Student: The target is a histidine phosphatase family protein from Desulfobulbales: MKQLLICRHAKSSWKDPKLADIDRPLNKRGKRDAPIMGERLGQSGMVPDLIICSPAKRARKTASGLCRGMQMCSDVIKIKKAIYDTTINGLLDVISRTSNRYQRLLLVGHNNELTDLVNLLAPVNIYNVPTCGIVGFQLNLDSWEKVSQVPPGAEFLFFDYPKKQHDGR
The starting design is an 83-residue minibinder: MSEEILNIIAKLIDAIEEIIKELKKSNGNKSIAQKLIDALYKLVKELIKILSSSNSSSQKVYKVRLRIILRQLERIKKRKKRV

The predicted pose of the binder on its target:
């Protein structure tokens, strides 16, 4: 059984206008939020066995921050160029090429494509996936190559994000 | 609804998604782009109506894709109408 977690990169900085978009770093809030959200994934038992990530600096730093929060080695992070400047179909294609030895996949990417992908997968009616927001799905699949057949039948598991209220933690 | 008609609708959805991809990249003629956005919005709304008269579960994904397309068109339209 396959699970798909979808994460929008954490909040990025606009302080240096000379930087190319792909090189924009996380801001202070983003650097703080990523390990917090990683900690929540670890505590909830939702640790991925593979992270696929946009090459953008802000996405890579989000993925590594998540790993620190989950107390994981960053070796689980694989860069996929197709996640940057893409479409819903491009995202589904990248997911479909994932080895079946991986059961829980985390995708770190960009809006608005992530919000649209989330709403394609299941009738969750999420208006916006915020920065460092994570949406989890259970897929009724044995093979990632069939992922495009899932919509709209994914099972919604959770939607978490930095500002979401929890029991005081 | 016949398999032939469903196949045509699926191909139309694929084509509309490609047009939207190009509209997101375009900084060309805004008057023509605006007319195309308006025409696509009307077409997509009509396709949703046609699919909604059928309760086939096999058609649910087409309705979802079309609703996402409407949101994508609304985002592009708002970008072009901003002051």
């Amino acid at each position: 059984m396959k699970q798909l977690l979808i994460c929008r990169h954490a909040k990025s900085s606009w302080k240096d206008p000379k930087l190319a978009d792909i090189d924009r770093p996380l801001n202070k809030r983003g650097k703080r939020d990523a390990p917090i959200m990683g900690e929540r994934l670890g505590q909830s038992g939702m640790v991925p066995d593979l992270i696929i990530c946009s090459p953008a600096k802000r996405a890579r730093k989000t993925a590594s921050g998540l790993c620190r929060g989950m107390q994981m080695c960053s070796d689980v992070i694989k860069i996929k160029k197709a996640i940057y400047d893409t479409t819903i179909n491009g995202l589904l294609d990248v997911i479909s090429r994932t080895s079946n030895r991986y059961q829980r996949l985390l995708l770190v990417g960009h809006n608005n494509e992530l919000t649209d992908l989330v709403n394609l997968l299941a009738p969750v009616n999420i208006y916006n996936v915020p920065t460092c927001g994570i949406v989890g799905f259970q897929l009724n699949l044995d093979s990632w190559e069939k992922v495009s057949q899932v919509p709209p039948g994914a099972e919604f598991l959770f939607f978490d994000y930095p500002k979401k209220q929890h029991d005081g933690r | 609804m016949s398999e032939e008609i469903l196949n045509i609708i699926a191909k139309l959805i694929d084509a509309i998604e490609e047009i939207i991809k190009e509209l997101k990249k375009s900084n060309g003629n805004k008057s023509i782009a605006q007319k195309l956005i308006d025409a696509l919005y009307k077409l997509v709304k009509e396709l949703i109506k046609i699919l909604s008269s059928s309760n086939s579960s096999s058609q649910k994904v087409y309705k979802v894709r079309l609703r996402i397309i409407l949101r994508q068109l609304e985002r592009i339209k708002k970008r072009k109408k901003r002051v």

Tutor: Everything we say about binding here, structures and outcomes alike, is computed from a model's scoring of the interface; none of it is measured.

Student: Start with S53K plus R71K, on helices 2 and 3. Is this variant a stronger binder than the parent?

Tutor: No, it's predicted to be equivalent, so the parent stays. S53 has no steady target contact, and neither does K53. R71 hydrogen-bonds to the backbone of the target's Y127, while K71 only grazes the target's N119. Lysine keeps the positive charge, which may be why losing that bond costs so little.

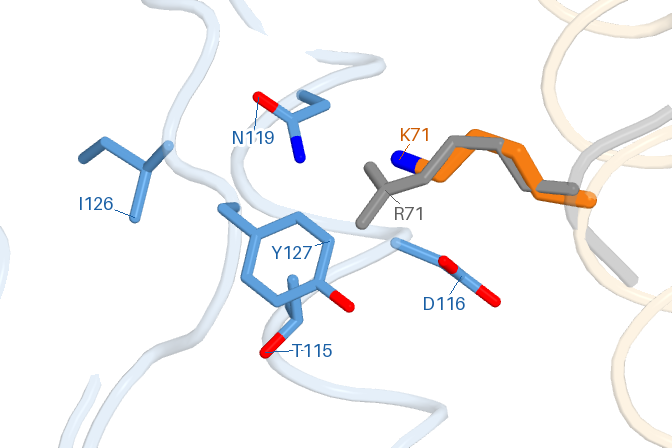
Close-up of R71K, with the old side chain in gray, the new one in orange and target residues including N119 and Y127 in blue. The close-ups each come from a single predicted structure, whose polar contacts are dashed; the text counts only contacts that most of the models share.

Student: Next, K60L and Q72E, both on helix 3. What does the pair do to affinity for the target?

Tutor: Lowers it, by a large margin in the predictions, so the parent is kept. K60 makes only slight contact with the target's P152, but Q72 hydrogen-bonds to the target's D116. The variant gets no reliable pose, so there are no new contacts to compare. A likely factor is E72, which would set a negative charge against D116, though the two swaps aren't separated.

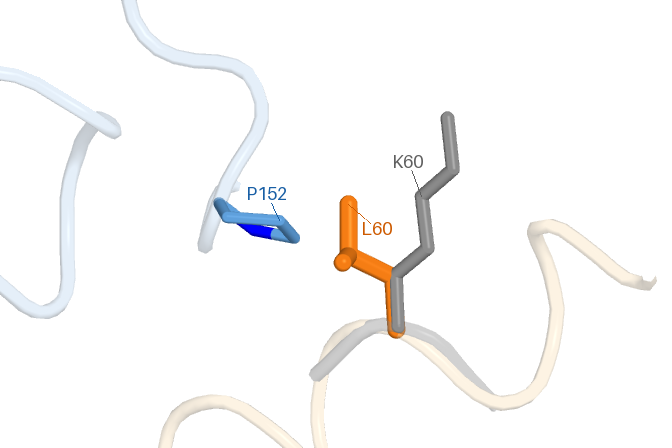
Close-up of K60L beside the target's P152, with the variant laid onto the earlier design's pose.

Student: Now I68E with R75I, again on helix 3. How does binding come out?

Tutor: Impaired, and severely, by prediction; the parent stands. I68 rests against the target's D116 and L120, while R75 sits against N112 and forms a salt bridge with D116. The model finds no dependable placement for the variant. Plausibly, E68 brings a negative charge towards D116 just as I75 gives up the positive one, but the shares can't be divided.

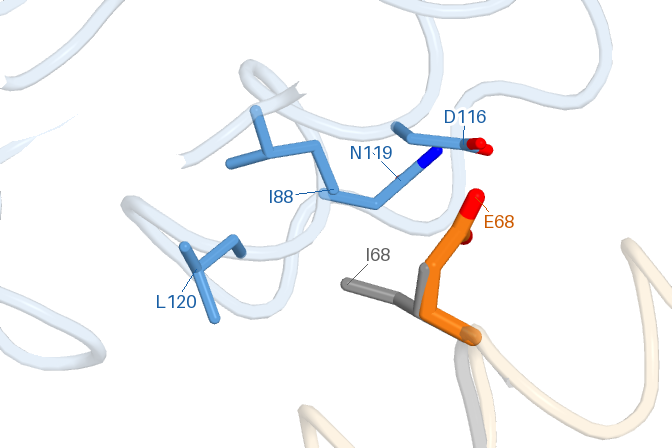
Close-up of I68E near the target's D116 and L120, with the variant laid onto the earlier design's pose.

Student: What about R71D and Q72L together? Does that improve binding to the target?

Tutor: No, it makes predicted binding much worse, and the parent is unchanged. In the parent, R71 bonds to the backbone of Y127 and Q72 to D116. With the variant's pose unresolved, neither replacement can be judged by its contacts. Leucine can't hydrogen-bond through its side chain, and D71 adds negative charge near D116; either or both may matter.

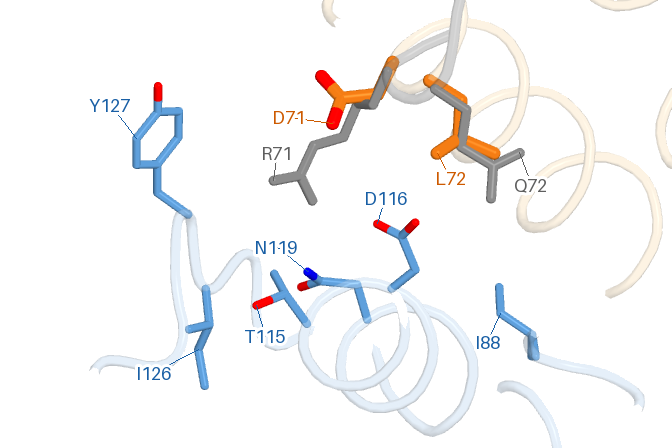
Close-up of R71D and Q72L near the target's D116 and Y127, with the variant laid onto the earlier design's pose.

Student: V61Y is a single swap on helix 3. Is it a stronger binder than the parent?

Tutor: Yes, it's predicted to be stronger, and it becomes the new parent. V61 touches only the target's P151; Y61 lies against L120, V150 and P152. The binder also shifts, so that D14 and E17 on helix 1 now hydrogen-bond to the target's N89 and T87, while V64 loses P152. The likely reason is size: a broad aromatic ring covers more of this greasy patch than valine can.

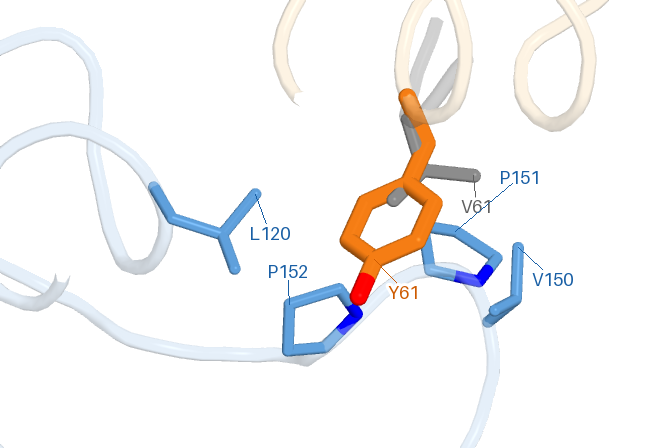
Close-up of V61Y against the target's L120, V150, P151 and P152.

Student: On that new parent, take E17K on helix 1 with V64T on helix 3. What happens to affinity?

Tutor: The predictions lower it sharply, so the parent with Y61 remains. There, E17 hydrogen-bonds to T87 and N89 of the target, including N89's backbone, and V64 sits against L120. The variant has no trustworthy pose. K17 reverses a charge and T64 is more polar than valine, but this pair can't say which does the damage.

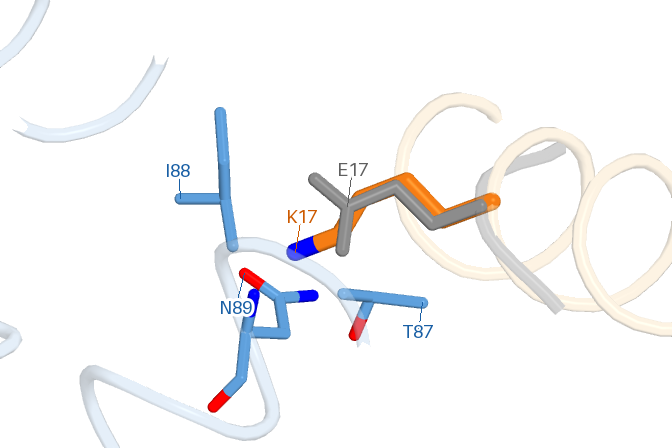
Close-up of E17K near the target's T87, I88 and N89, with the variant laid onto the earlier design's pose.

Student: I68V and R71Q look gentler. How would you characterise the binding outcome?

Tutor: Strongly impaired, as modelled, and the parent holds. I68 touches the target's I88, D116 and L120; R71 has no steady contact since the binder shifted. Again the model commits to no pose. Valine is smaller than isoleucine and could fill the I88 and L120 surface less well, but Q71 also drops a positive charge, so the cause stays open.

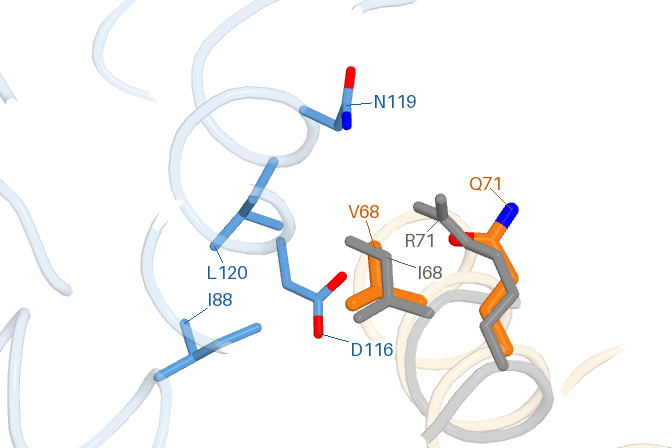
Close-up of I68V and R71Q near the target's I88, D116, N119 and L120.

Student: E17R changes position 17 alone. Does it improve binding?

Tutor: No, predicted binding gets far worse, and the parent stays. E17's hydrogen bonds to T87 and N89 are the contacts at stake, and the variant's pose is too uncertain to show what R17 does. This time the loss belongs to one swap. It suggests that a positive side chain can't stand in for the acid here, and that K17 alone could have been enough to sink the earlier pair.

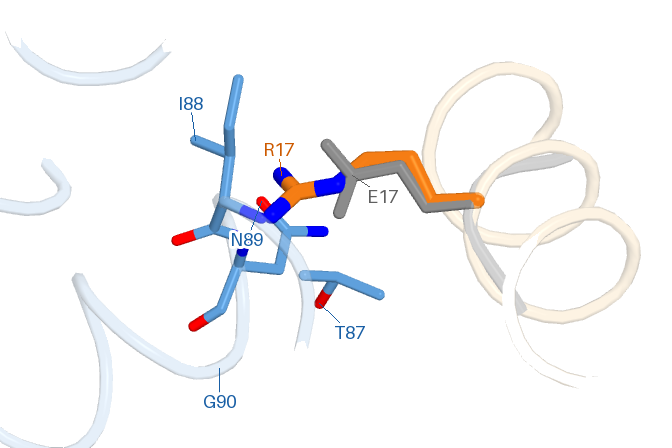
Close-up of E17R near the target's T87, I88, N89 and G90, with the variant laid onto the earlier design's pose.

Student: S26Q sits in the loop after helix 1. Is that variant stronger than the parent?

Tutor: Yes, stronger by prediction, so Q26 joins Y61 in the parent. Neither S26 nor Q26 has a steady target contact, and E17 even loses its side-chain hydrogen bond to N89, though it keeps the one to N89's backbone. The contacts don't explain the gain.

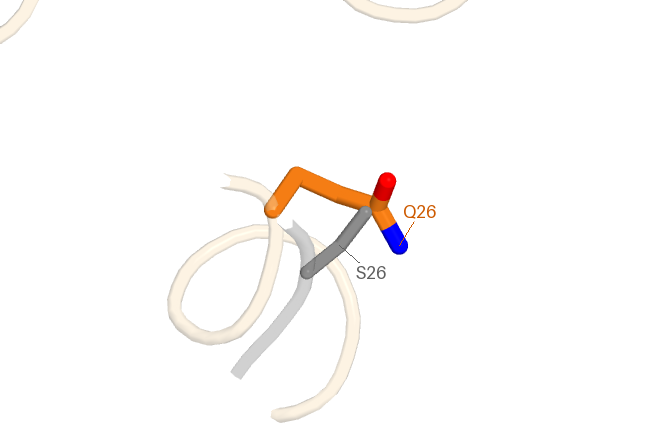
Close-up of S26Q, with no target residue close enough to be drawn.

Student: E17D keeps the negative charge. What does it do to affinity?

Tutor: It lowers it, the model predicts, though less drastically than E17R, and the parent is retained. D17 still touches T87 and N89 and even hydrogen-bonds to both, so its own contacts don't account for the loss. Elsewhere, S57 on helix 3 lets go of the target's P151. Aspartate is one carbon shorter, which may suit this spot less well.

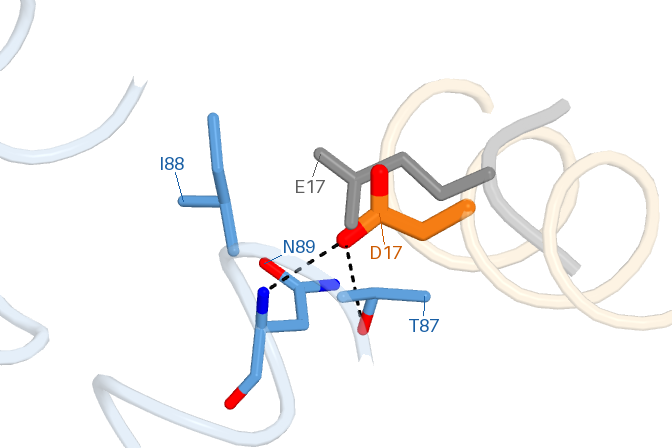
Close-up of E17D near the target's T87, I88 and N89.

Student: Y62V is on helix 3, next to Y61. How does binding fare?

Tutor: It's impaired in the predictions, so Y62 stays in the parent. Y62 lies against the target's V150, whereas V62 has no steady contact. Y61 also loses V150, and S57 loses P151. Valine is probably too small to cover what the tyrosine ring covers.

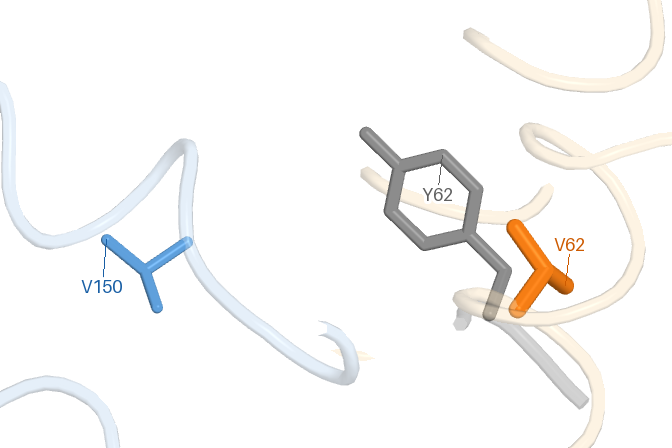
Close-up of Y62V near the target's V150.

Student: And R75A, also on helix 3? Does it improve binding?

Tutor: No, it makes computed binding much worse; the parent is kept. R75 forms a salt bridge with the target's D116 and rests on N112, and A75 reaches neither. R71 picks up a salt bridge with D116, but that doesn't rescue the design, and Q72 loses its bond to the same residue. The likeliest reason is the loss of R75's positive charge and reach.

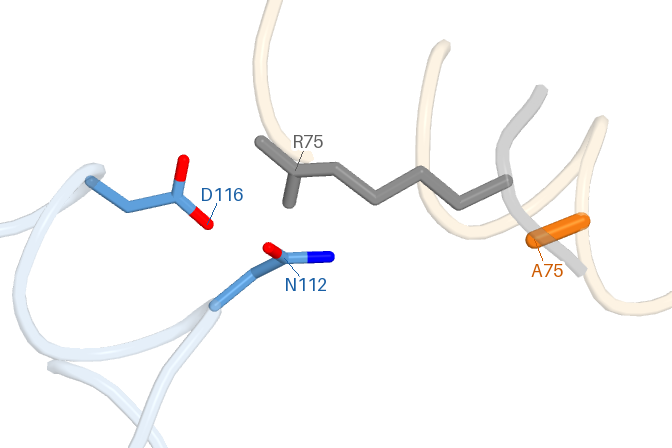
Close-up of R75A near the target's N112 and D116.

Student: R65Y swaps a charged side chain on helix 3 for an aromatic one. Is it stronger than the parent?

Tutor: Yes, it's predicted to be stronger, and Y65 is carried forward. R65 hydrogen-bonds to the target's N89 and touches L120. Y65 keeps both, then adds I88 and a bond to N89's backbone. Tyrosine suits a mixed site like this, presumably because its ring covers greasy side chains while its hydroxyl can still hydrogen-bond.

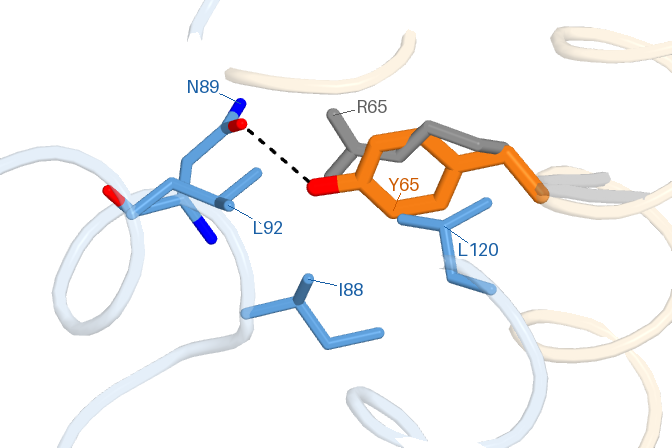
Close-up of R65Y near the target's I88, N89, L92 and L120.

Student: Then E18K on helix 1 with Q34K on helix 2. What do they do to affinity?

Tutor: Together they raise it, according to the model, and both enter the parent. Residue 18 only brushes the target's T87 before and after, and residue 34 has no steady contact either way. Nearby, K21 gains a hydrogen bond to the backbone of the target's D85. Extra positive charge might favor the acidic D85, but neither swap is tested alone.

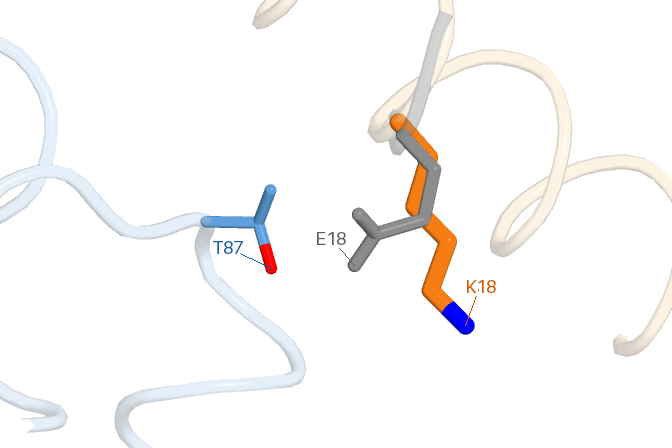
Close-up of E18K near the target's T87.

Student: K21L and I76Q, on helices 1 and 3: what is the binding outcome?

Tutor: Unchanged binding, by prediction, so the parent stays as it is. L21 still covers the target's D85, T86 and T87, but without K21's bond to D85's backbone, and K25 loses its salt bridge with D85. Residue 76 has no steady contact in either form. The retained coverage may offset the lost polar contacts.

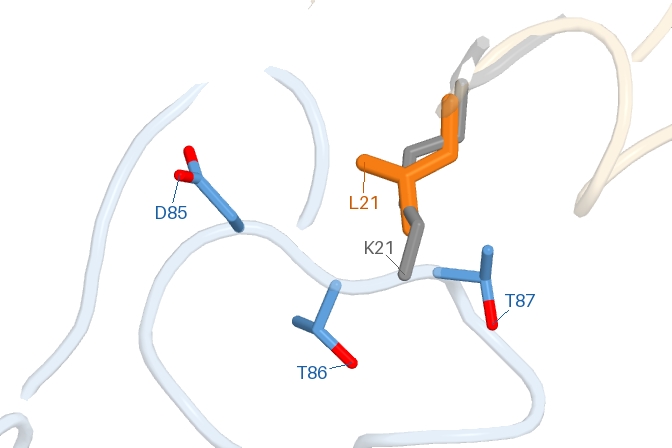
Close-up of K21L near the target's D85, T86 and T87.

Student: K81R is in the C-terminal tail. Does it help?

Tutor: It's predicted to be roughly neutral, and the parent doesn't change. Neither K81 nor R81 has a steady target contact, and the positive charge is the same, so little difference is expected.

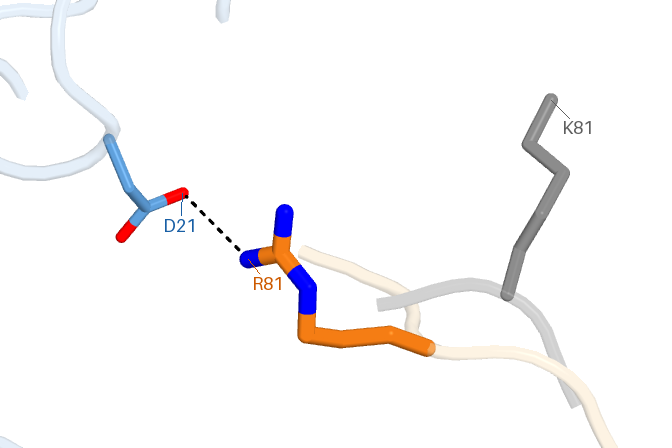
Close-up of K81R, with the target's D21 drawn.

Student: Last, Y62E on helix 3 with V83F at the very end of the chain. Is this one stronger than the parent?

Tutor: No, it's predicted to be far weaker, so the parent stands. Y62 touches V150, V83 touches nothing steadily, and the variant's pose can't be relied on. A charged E62 is a poor match for greasy V150, and Y62V already shows that losing this tyrosine hurts, but F83's share is unknown.

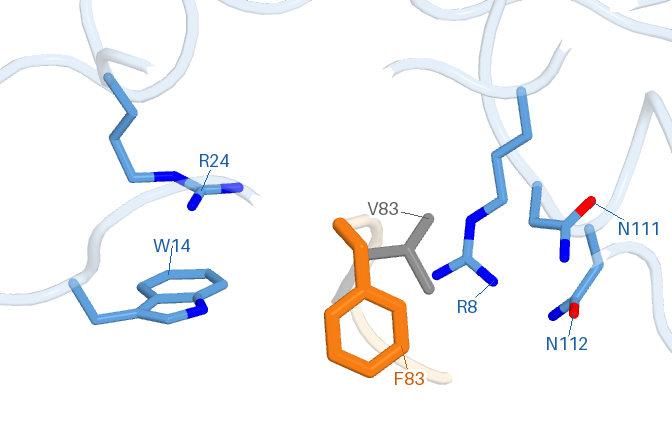
Close-up of V83F, with the target's R8, W14, R24, N111 and N112 drawn.

Student: So which design ends up best?

Tutor: The parent carrying V61Y, S26Q, R65Y, E18K and Q34K, predicted to be far better than the start: MSEEILNIIAKLIDAIEKIIKELKKQNGNKSIAKKLIDALYKLVKELIKILSSSNSSSQKYYKVYLRIILRQLERIKKRKKRV

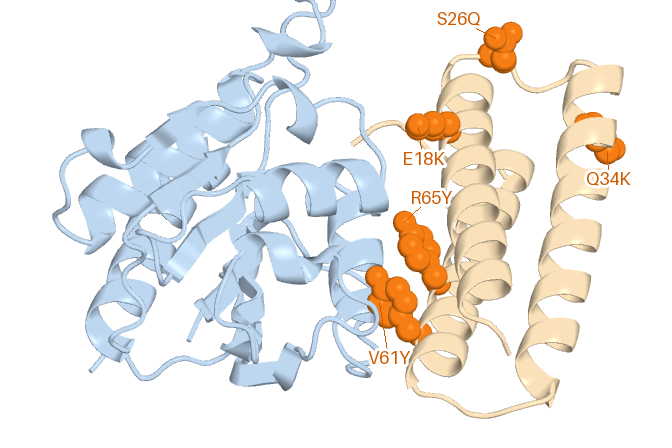
The whole final complex, with the target in pale blue, the binder in pale orange and the side chains that differ from the start as orange spheres.

Student: What does this target want from a binder?

Tutor: The predictions favor tyrosines on helix 3 over the target's greasy surface: Y61 across L120, V150, P151 and P152, Y62 on V150, and Y65 on I88 and L120 while bonding to N89. Valine does worse at 61 and 62. Close by, D116 calls for a positive partner. R75 fills that role, and cutting it back to alanine is very costly.

On helix 1, position 17 wants glutamate beside T87, I88 and N89. Aspartate is worse, and arginine much worse. Position 21 seems more forgiving, since leucine there, tested alongside I76Q, holds level.

Other lessons are less certain. Keeping I68 and Q72 looks wise, because every variant that changes either one fails badly, but always with a second swap. R71 tolerates lysine, while aspartate and glutamine appear only in failing pairs. The gains from Q26 and from the K18 and K34 pair have no clear explanation in the contacts. Above all, avoid placing negative charge near D116 or positive charge at position 17, and don't trim the tyrosines that cover the greasy patch.